Student: Which surface of the target does this binder cover?

Tutor: The target is asparagine synthetase B from Bacteroidota, or possibly one domain of it. The 67-residue helical minibinder starts out across a patch of loops bearing basic and aromatic side chains, and reaches toward the target's N-terminal segment. All structures and binding effects here, however plausible, are computed rather than measured.

Student: Here is the target sequence: MKAMIKSATMVLAAMTISVNAFAQETKKPASPAATATGKIKDANITIAYASPSVKDRKIWGDLVAYDKVWRAGANEATTFETDKDVTVQGKKLPAGKYSFFLVPKESGTWTAVFNKESKQWGAYKYEESKDALRVDVKTKALQTKQETLVYKIDSNGFTMDWDKISVPVEIK

And here is the starting binder: SNEEKDREAAAEIQKVRRRIARARASGGLARSPDEKEDLEGLLAWLLQENQERLQARALEALQRGEQ

Can you tell me whether the binder edit L42V damages the interface?

Tutor: Yes, binding likely suffers greatly. Leu42, in the binder's second helix, rests against the target's Trp121 and Tyr124. With valine, no reliable bound arrangement emerges. A shorter side chain, branched near the backbone, may fail to reach those rings.

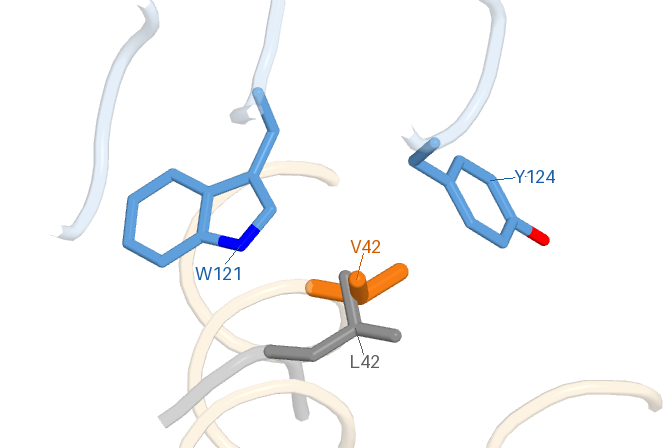
L42V beside target Trp121 and Tyr124, with the old side chain gray, the new one orange and target residues blue. Each close-up shows one of several predicted models, with close polar atoms joined by dashes; the description keeps to bonds found in a majority of the models.

Student: Does Q55V give better affinity than the running best, still the starting design?

Tutor: No, predicted affinity is about equal. Gln55, farther along the second helix, touches the target's Met15, while valine finds no lasting partner. That contact seems dispensable, and the edit is not kept.

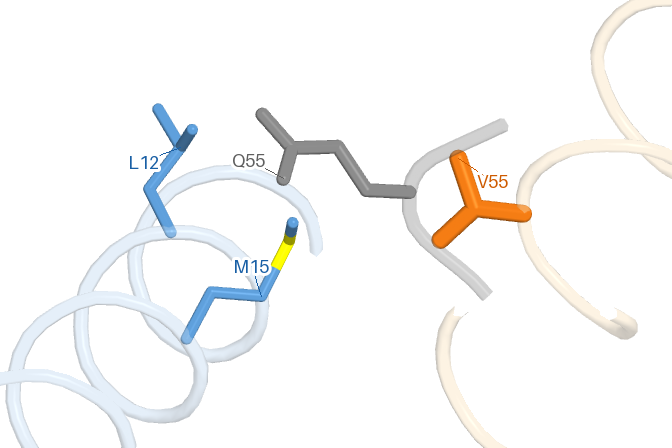
Q55V with target Leu12 and Met15.

Student: Is the mutant with L42I and Q51E worse at binding?

Tutor: Yes, it is predicted to be far worse. Binder Leu42 meets the target's aromatic pair and Gln51 meets its Met15, but the mutant cannot be placed with confidence. Either edit could be responsible, though isoleucine shares valine's branching near the backbone.

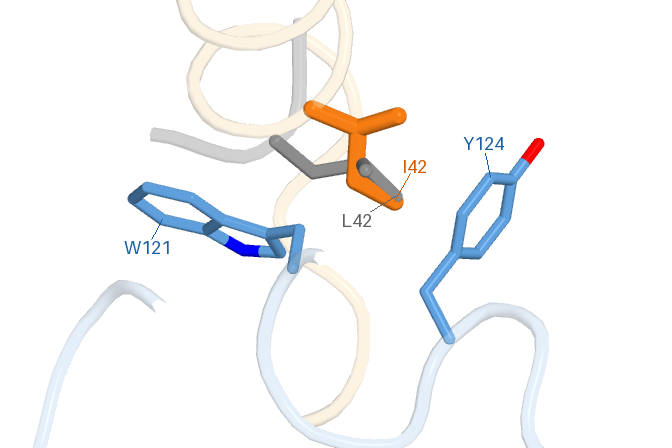
L42I with target Trp121 and Tyr124.

Student: Do D34E and L42F together damage the interface?

Tutor: No, they likely benefit binding, and this becomes the running best. Glu34, in the second helix, keeps aspartate's salt bridge to target Arg57 and its contact with Leu63. Phe42 stays against target Trp121 and Tyr124. Binder Asp38 gains hydrogen bonds to both, and binder Arg19 now touches Tyr124. An aromatic ring may suit these neighbors better than leucine, but neither edit can take sole credit.

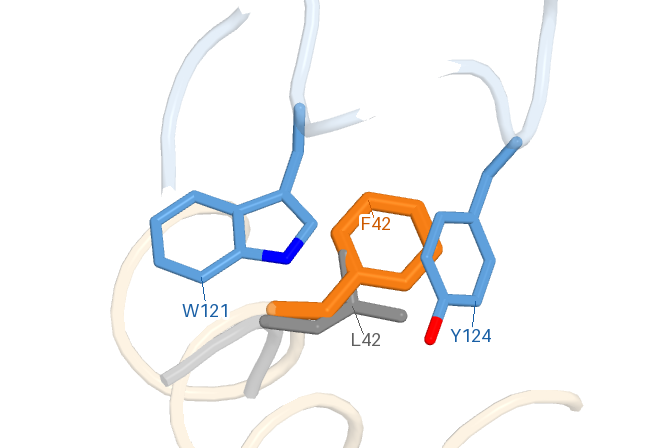
L42F with target Trp121 and Tyr124.

Student: Does F42Y improve affinity over that running best?

Tutor: Yes, predicted affinity is better, and Tyr42 is carried forward. The ring still lies against target Trp121 and Tyr124, while the binder shifts, losing Arg19's contact and the backbone hydrogen bond between Asp38 and Trp121. The hydroxyl may suit a partly exposed site, although the contacts do not explain the gain.

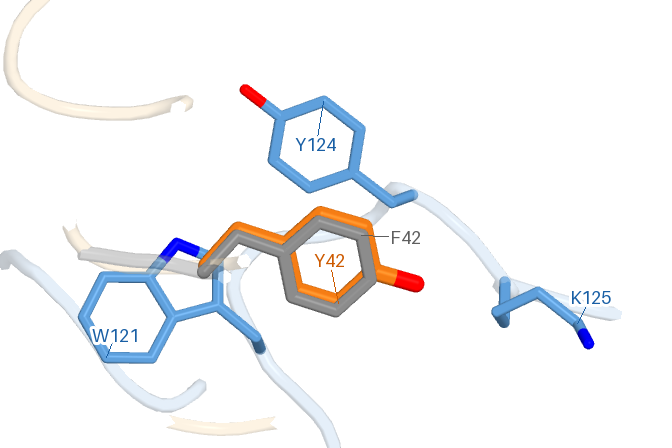
F42Y with target Trp121, Tyr124 and Lys125.

Student: Is the mutant with R19N and Y42N a worse binder?

Tutor: Yes, it is computed to be worse. Position 19, in the binder's first helix, has no stable contact either way. Asn42 still meets target Trp121 and Tyr124, but the binder moves: its Glu34 gains a salt bridge to target Lys55, while its Leu39 leaves Tyr124. Losing the broad ring at 42 is the likelier cause.

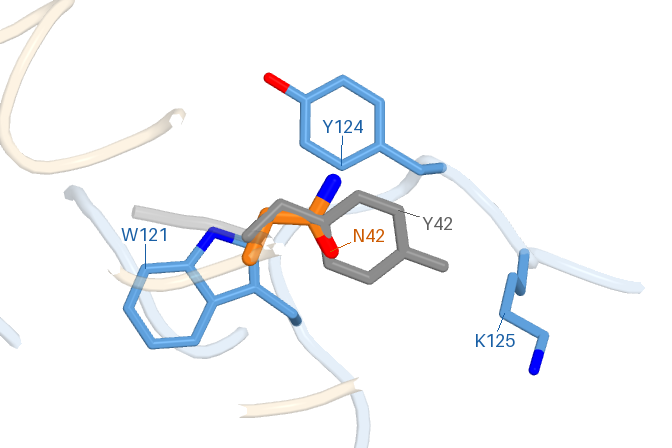
Y42N with target Trp121, Tyr124 and Lys125.

Student: Would R19K with E34D harm the interface?

Tutor: No, binding likely holds, and the running best stays. Lys19, like arginine, has no regular partner. Asp34 preserves the contacts with target Arg57 and Leu63, and binder Glu12 gains a salt bridge to target Lys125. Both edits conserve charge, which may explain the tolerance.

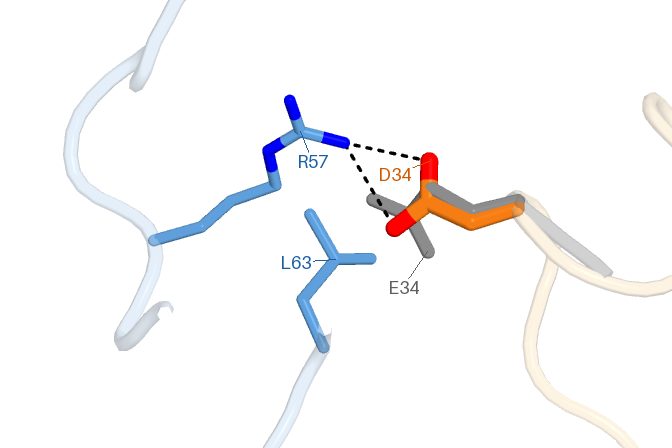
E34D with target Arg57 and Leu63, the old binder overlaid on the new pose.

Student: Do E12D and E34D give better affinity?

Tutor: No, expected affinity is about equal, so neither is kept. In the first helix, Asp12 adds a salt bridge to target Lys125, which Glu12 merely touches in the running best. Asp34 again pairs with target Arg57. An extra salt bridge need not help, perhaps because water competes for exposed charges.

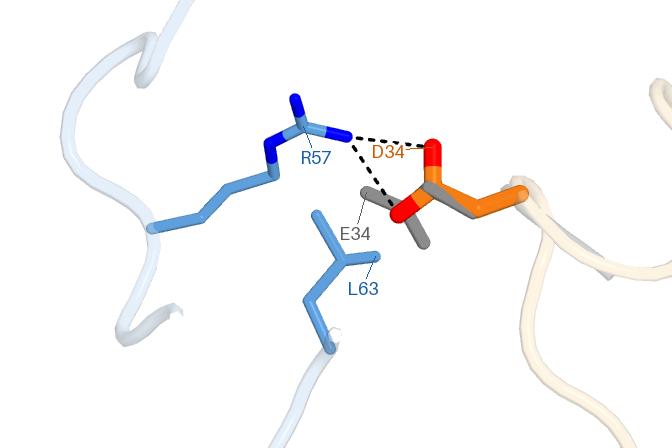
E34D with target Arg57 and Leu63.

Student: Is the mutant with E35L and W45S worse than the running best?

Tutor: No, it is predicted to be better, and both second-helix edits are carried forward. Position 35 makes no sustained target contact before or after. Trp45 hydrogen-bonds to target Glu76 and lies against Lys119, Gln120 and Trp121, whereas Ser45 touches only Trp121. The binder shifts, and its Glu34 trades target Arg57 and Leu63 for Ala30 and a salt bridge with Lys55. Removing bulk may let the helix settle more favorably, but Leu35 could also contribute.

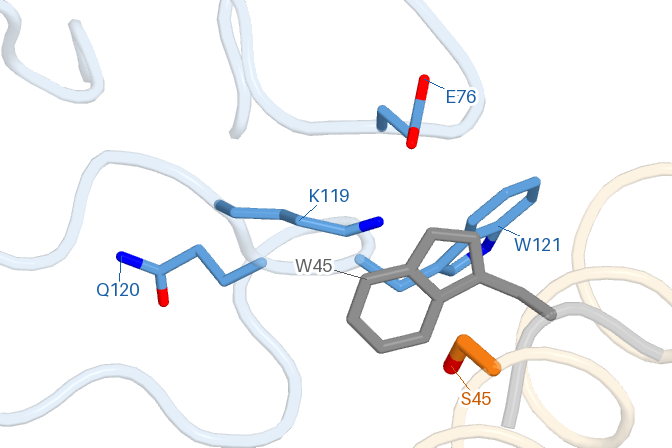
W45S with target Glu76, Lys119, Gln120 and Trp121.

Student: Can you tell me whether R19Y with E37D damages the interface?

Tutor: No, binding likely holds, though neither edit is retained. Arg19 only grazes target Tyr124, and Tyr19 has no lasting contact. Glu37, in the second helix, nestles against target Pro29, Ala30 and Asn75, hydrogen-bonding to Asn75 and the backbone of Ala30 and Ser31. Asp37 keeps just the Ala30 bond, while binder Pro33 gains contact with Ala30. A shorter acid seems adequate here.

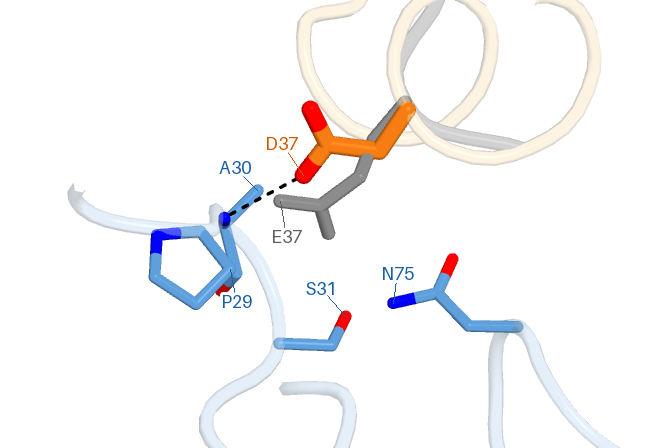
E37D with target Pro29, Ala30, Ser31 and Asn75.

Student: Does E37T give better affinity than the running best has?

Tutor: No, predicted affinity is far poorer. Thr37 holds none of glutamate's contacts, and as the binder shifts, its Glu34 no longer nestles against target Ala30 and Lys55. Threonine probably lacks the reach and charge to engage that loop's backbone.

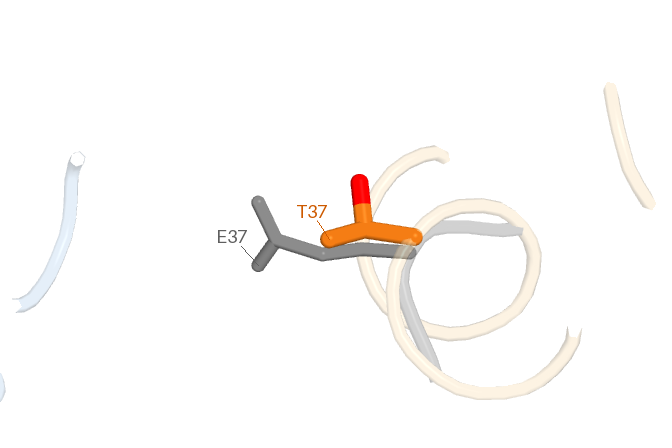
E37T, the old binder overlaid on the new pose, with no target residue near enough to draw.

Student: Is the mutant with E34K and G41W worse at binding?

Tutor: Yes, it is predicted to be much worse, and no dependable complex emerges. Lys34 puts a positive charge where glutamate pairs with target Lys55. Trp41 puts a large ring on the second helix where glycine just brushes target Trp121. Repulsion, crowding or both could be responsible.

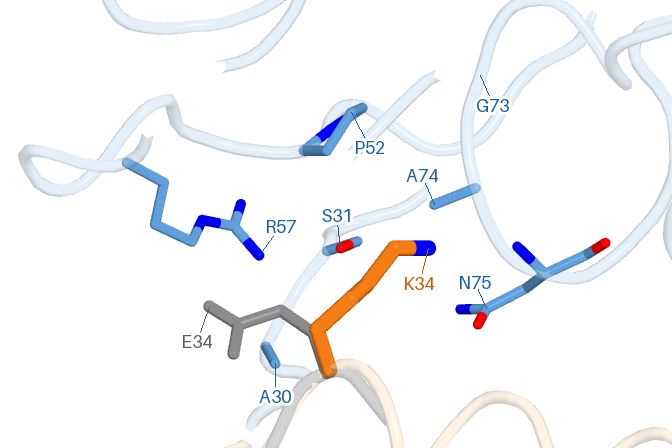
E34K overlaid on the earlier design's pose, with target residues including Ala30, Ser31, Arg57 and Asn75.

Student: Does E37S damage the interface?

Tutor: Yes, binding likely suffers badly. Ser37 gives up the contacts around target Ala30 and Asn75 and only skims Trp121. Binder Glu34 swings from target Lys55 back to Arg57. Taken with threonine and aspartate, this suggests that a small hydroxyl side chain cannot replace a carboxylate here.

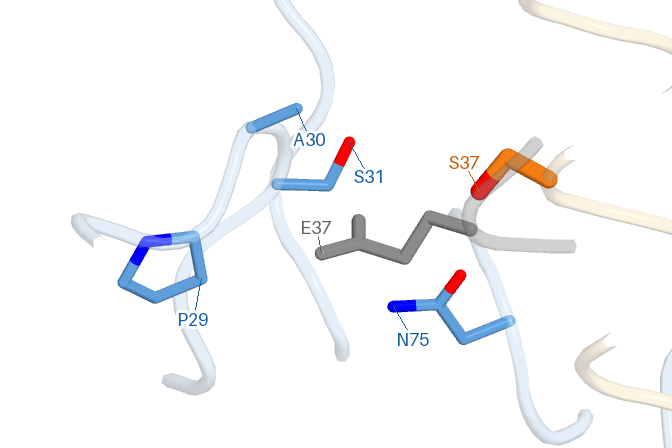
E37S with target Pro29, Ala30, Ser31 and Asn75.

Student: Do E37L and D38Y improve affinity?

Tutor: No, computed affinity is far poorer, and the binder has no trustworthy placement. Leucine cannot make Glu37's side-chain hydrogen bonds. Neighboring Asp38 forms a salt bridge with target Arg71 and hydrogen bonds with Trp121 and Tyr124, an arrangement that bulky, neutral tyrosine is unlikely to preserve. The two effects cannot be separated.

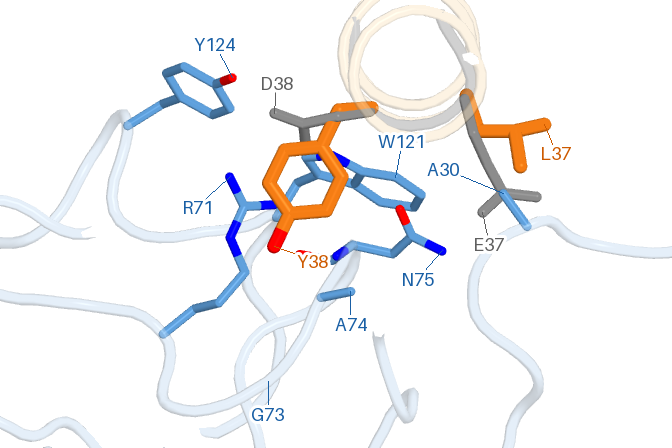
D38Y and E37L overlaid on the earlier design's pose, with target residues including Ala30, Arg71, Asn75, Trp121 and Tyr124.

Student: Is the mutant with G41L and E66Q worse than the running best?

Tutor: Yes, it is modelled as far worse. Leu41 presses against target Trp121, which glycine hardly reaches, and the binder adopts a different pose. Position 66, in a binder loop, has no steady partner either way. The likelier problem is that bulk at 41 prevents the helix's close approach.

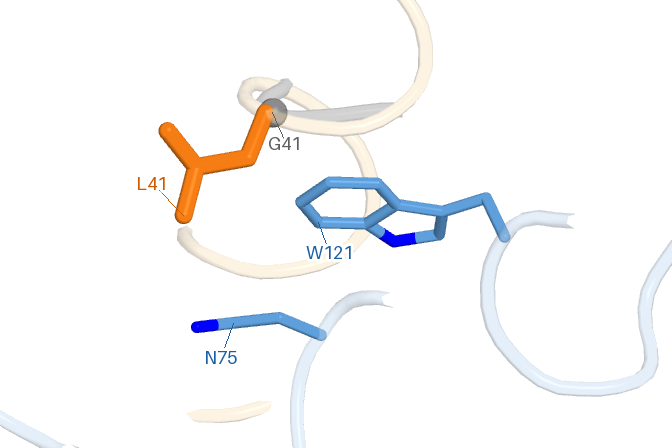
G41L with target Asn75 and Trp121, the old binder overlaid on the new pose.

Student: Would E34Q with E37M harm the interface?

Tutor: Yes, binding likely suffers severely, with no convincing bound structure. Gln34 cannot form glutamate's salt bridge to target Lys55, and Met37 offers length without the carboxylate that engages target Ala30, Ser31 and Asn75. Similar size appears insufficient, though each edit's share is unknown.

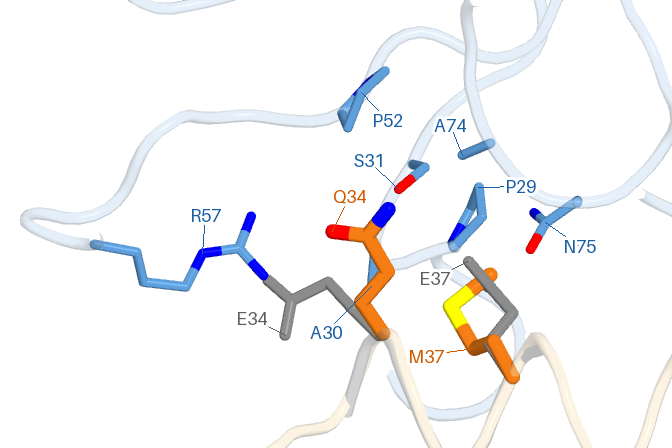
E37M and E34Q overlaid on the earlier design's pose, with target residues including Pro29, Ala30, Ser31, Arg57 and Asn75.

Student: Do E34D and G41L give better affinity?

Tutor: No, predicted affinity is much poorer. Asp34 contacts target Arg57 and Leu63 in place of Ala30 and Lys55. Leu41 again leans on target Trp121, and binder Glu37 loses its backbone hydrogen bonds to target Ala30 and Ser31. Since E34D is tolerated in earlier backgrounds, suspicion falls on Leu41 displacing the helix.

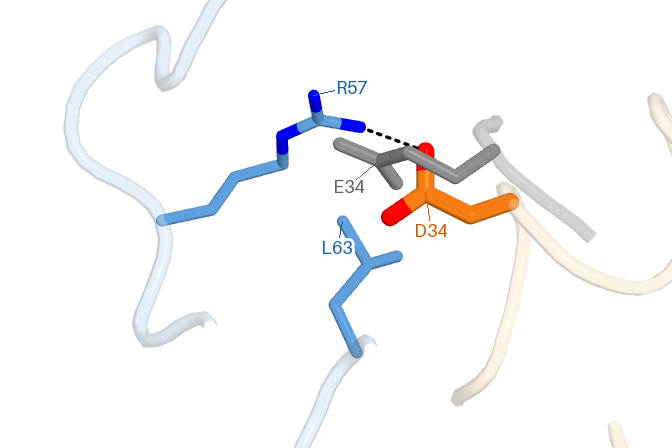
E34D with target Arg57 and Leu63, the old binder overlaid on the new pose.

Student: Which design is best overall?

Tutor: The one carrying D34E, E35L, L42Y and W45S, which is predicted to bind far better than the start and has a confidently modelled interface. Its sequence is: SNEEKDREAAAEIQKVRRRIARARASGGLARSPELKEDLEGYLASLLQENQERLQARALEALQRGEQ

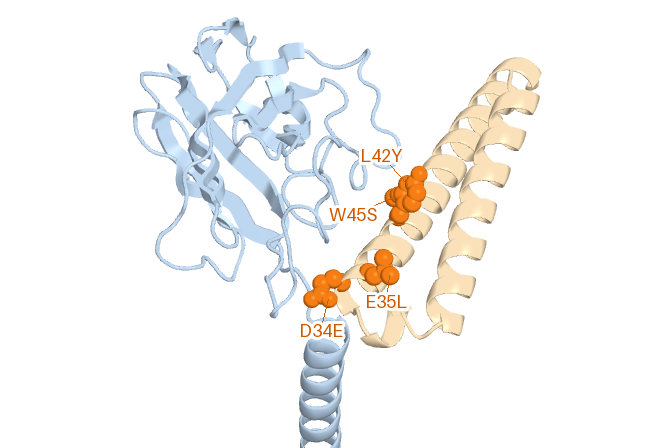
The whole final complex, with the target pale blue, the binder pale orange and side chains that differ from the start as orange spheres.

Student: So what does this target want from a binder?

Tutor: The predictions favor a helix that presents acids and an aromatic ring to the target's loops. Binder position 37 wants a carboxylate for the target loop around Ala30, with glutamate also reaching Ser31 and Asn75. Binder Asp38 links target Arg71, Trp121 and Tyr124, and looks worth keeping, although it is never edited alone. Position 42 favors an aromatic ring against Trp121 and Tyr124, with tyrosine ahead of phenylalanine.

Around that core, an acid at binder position 34 pairs with target Lys55 or Arg57, and binder Glu49 pairs with target Lys125. The favored design has glycine at 41 and serine at 45, though the evidence for both comes from paired edits. The predictions argue against neutral replacements at 37, valine at 42, and probably isoleucine or asparagine there too. They also caution against bulk at 41 and against removing the negative charge at 34 or 38.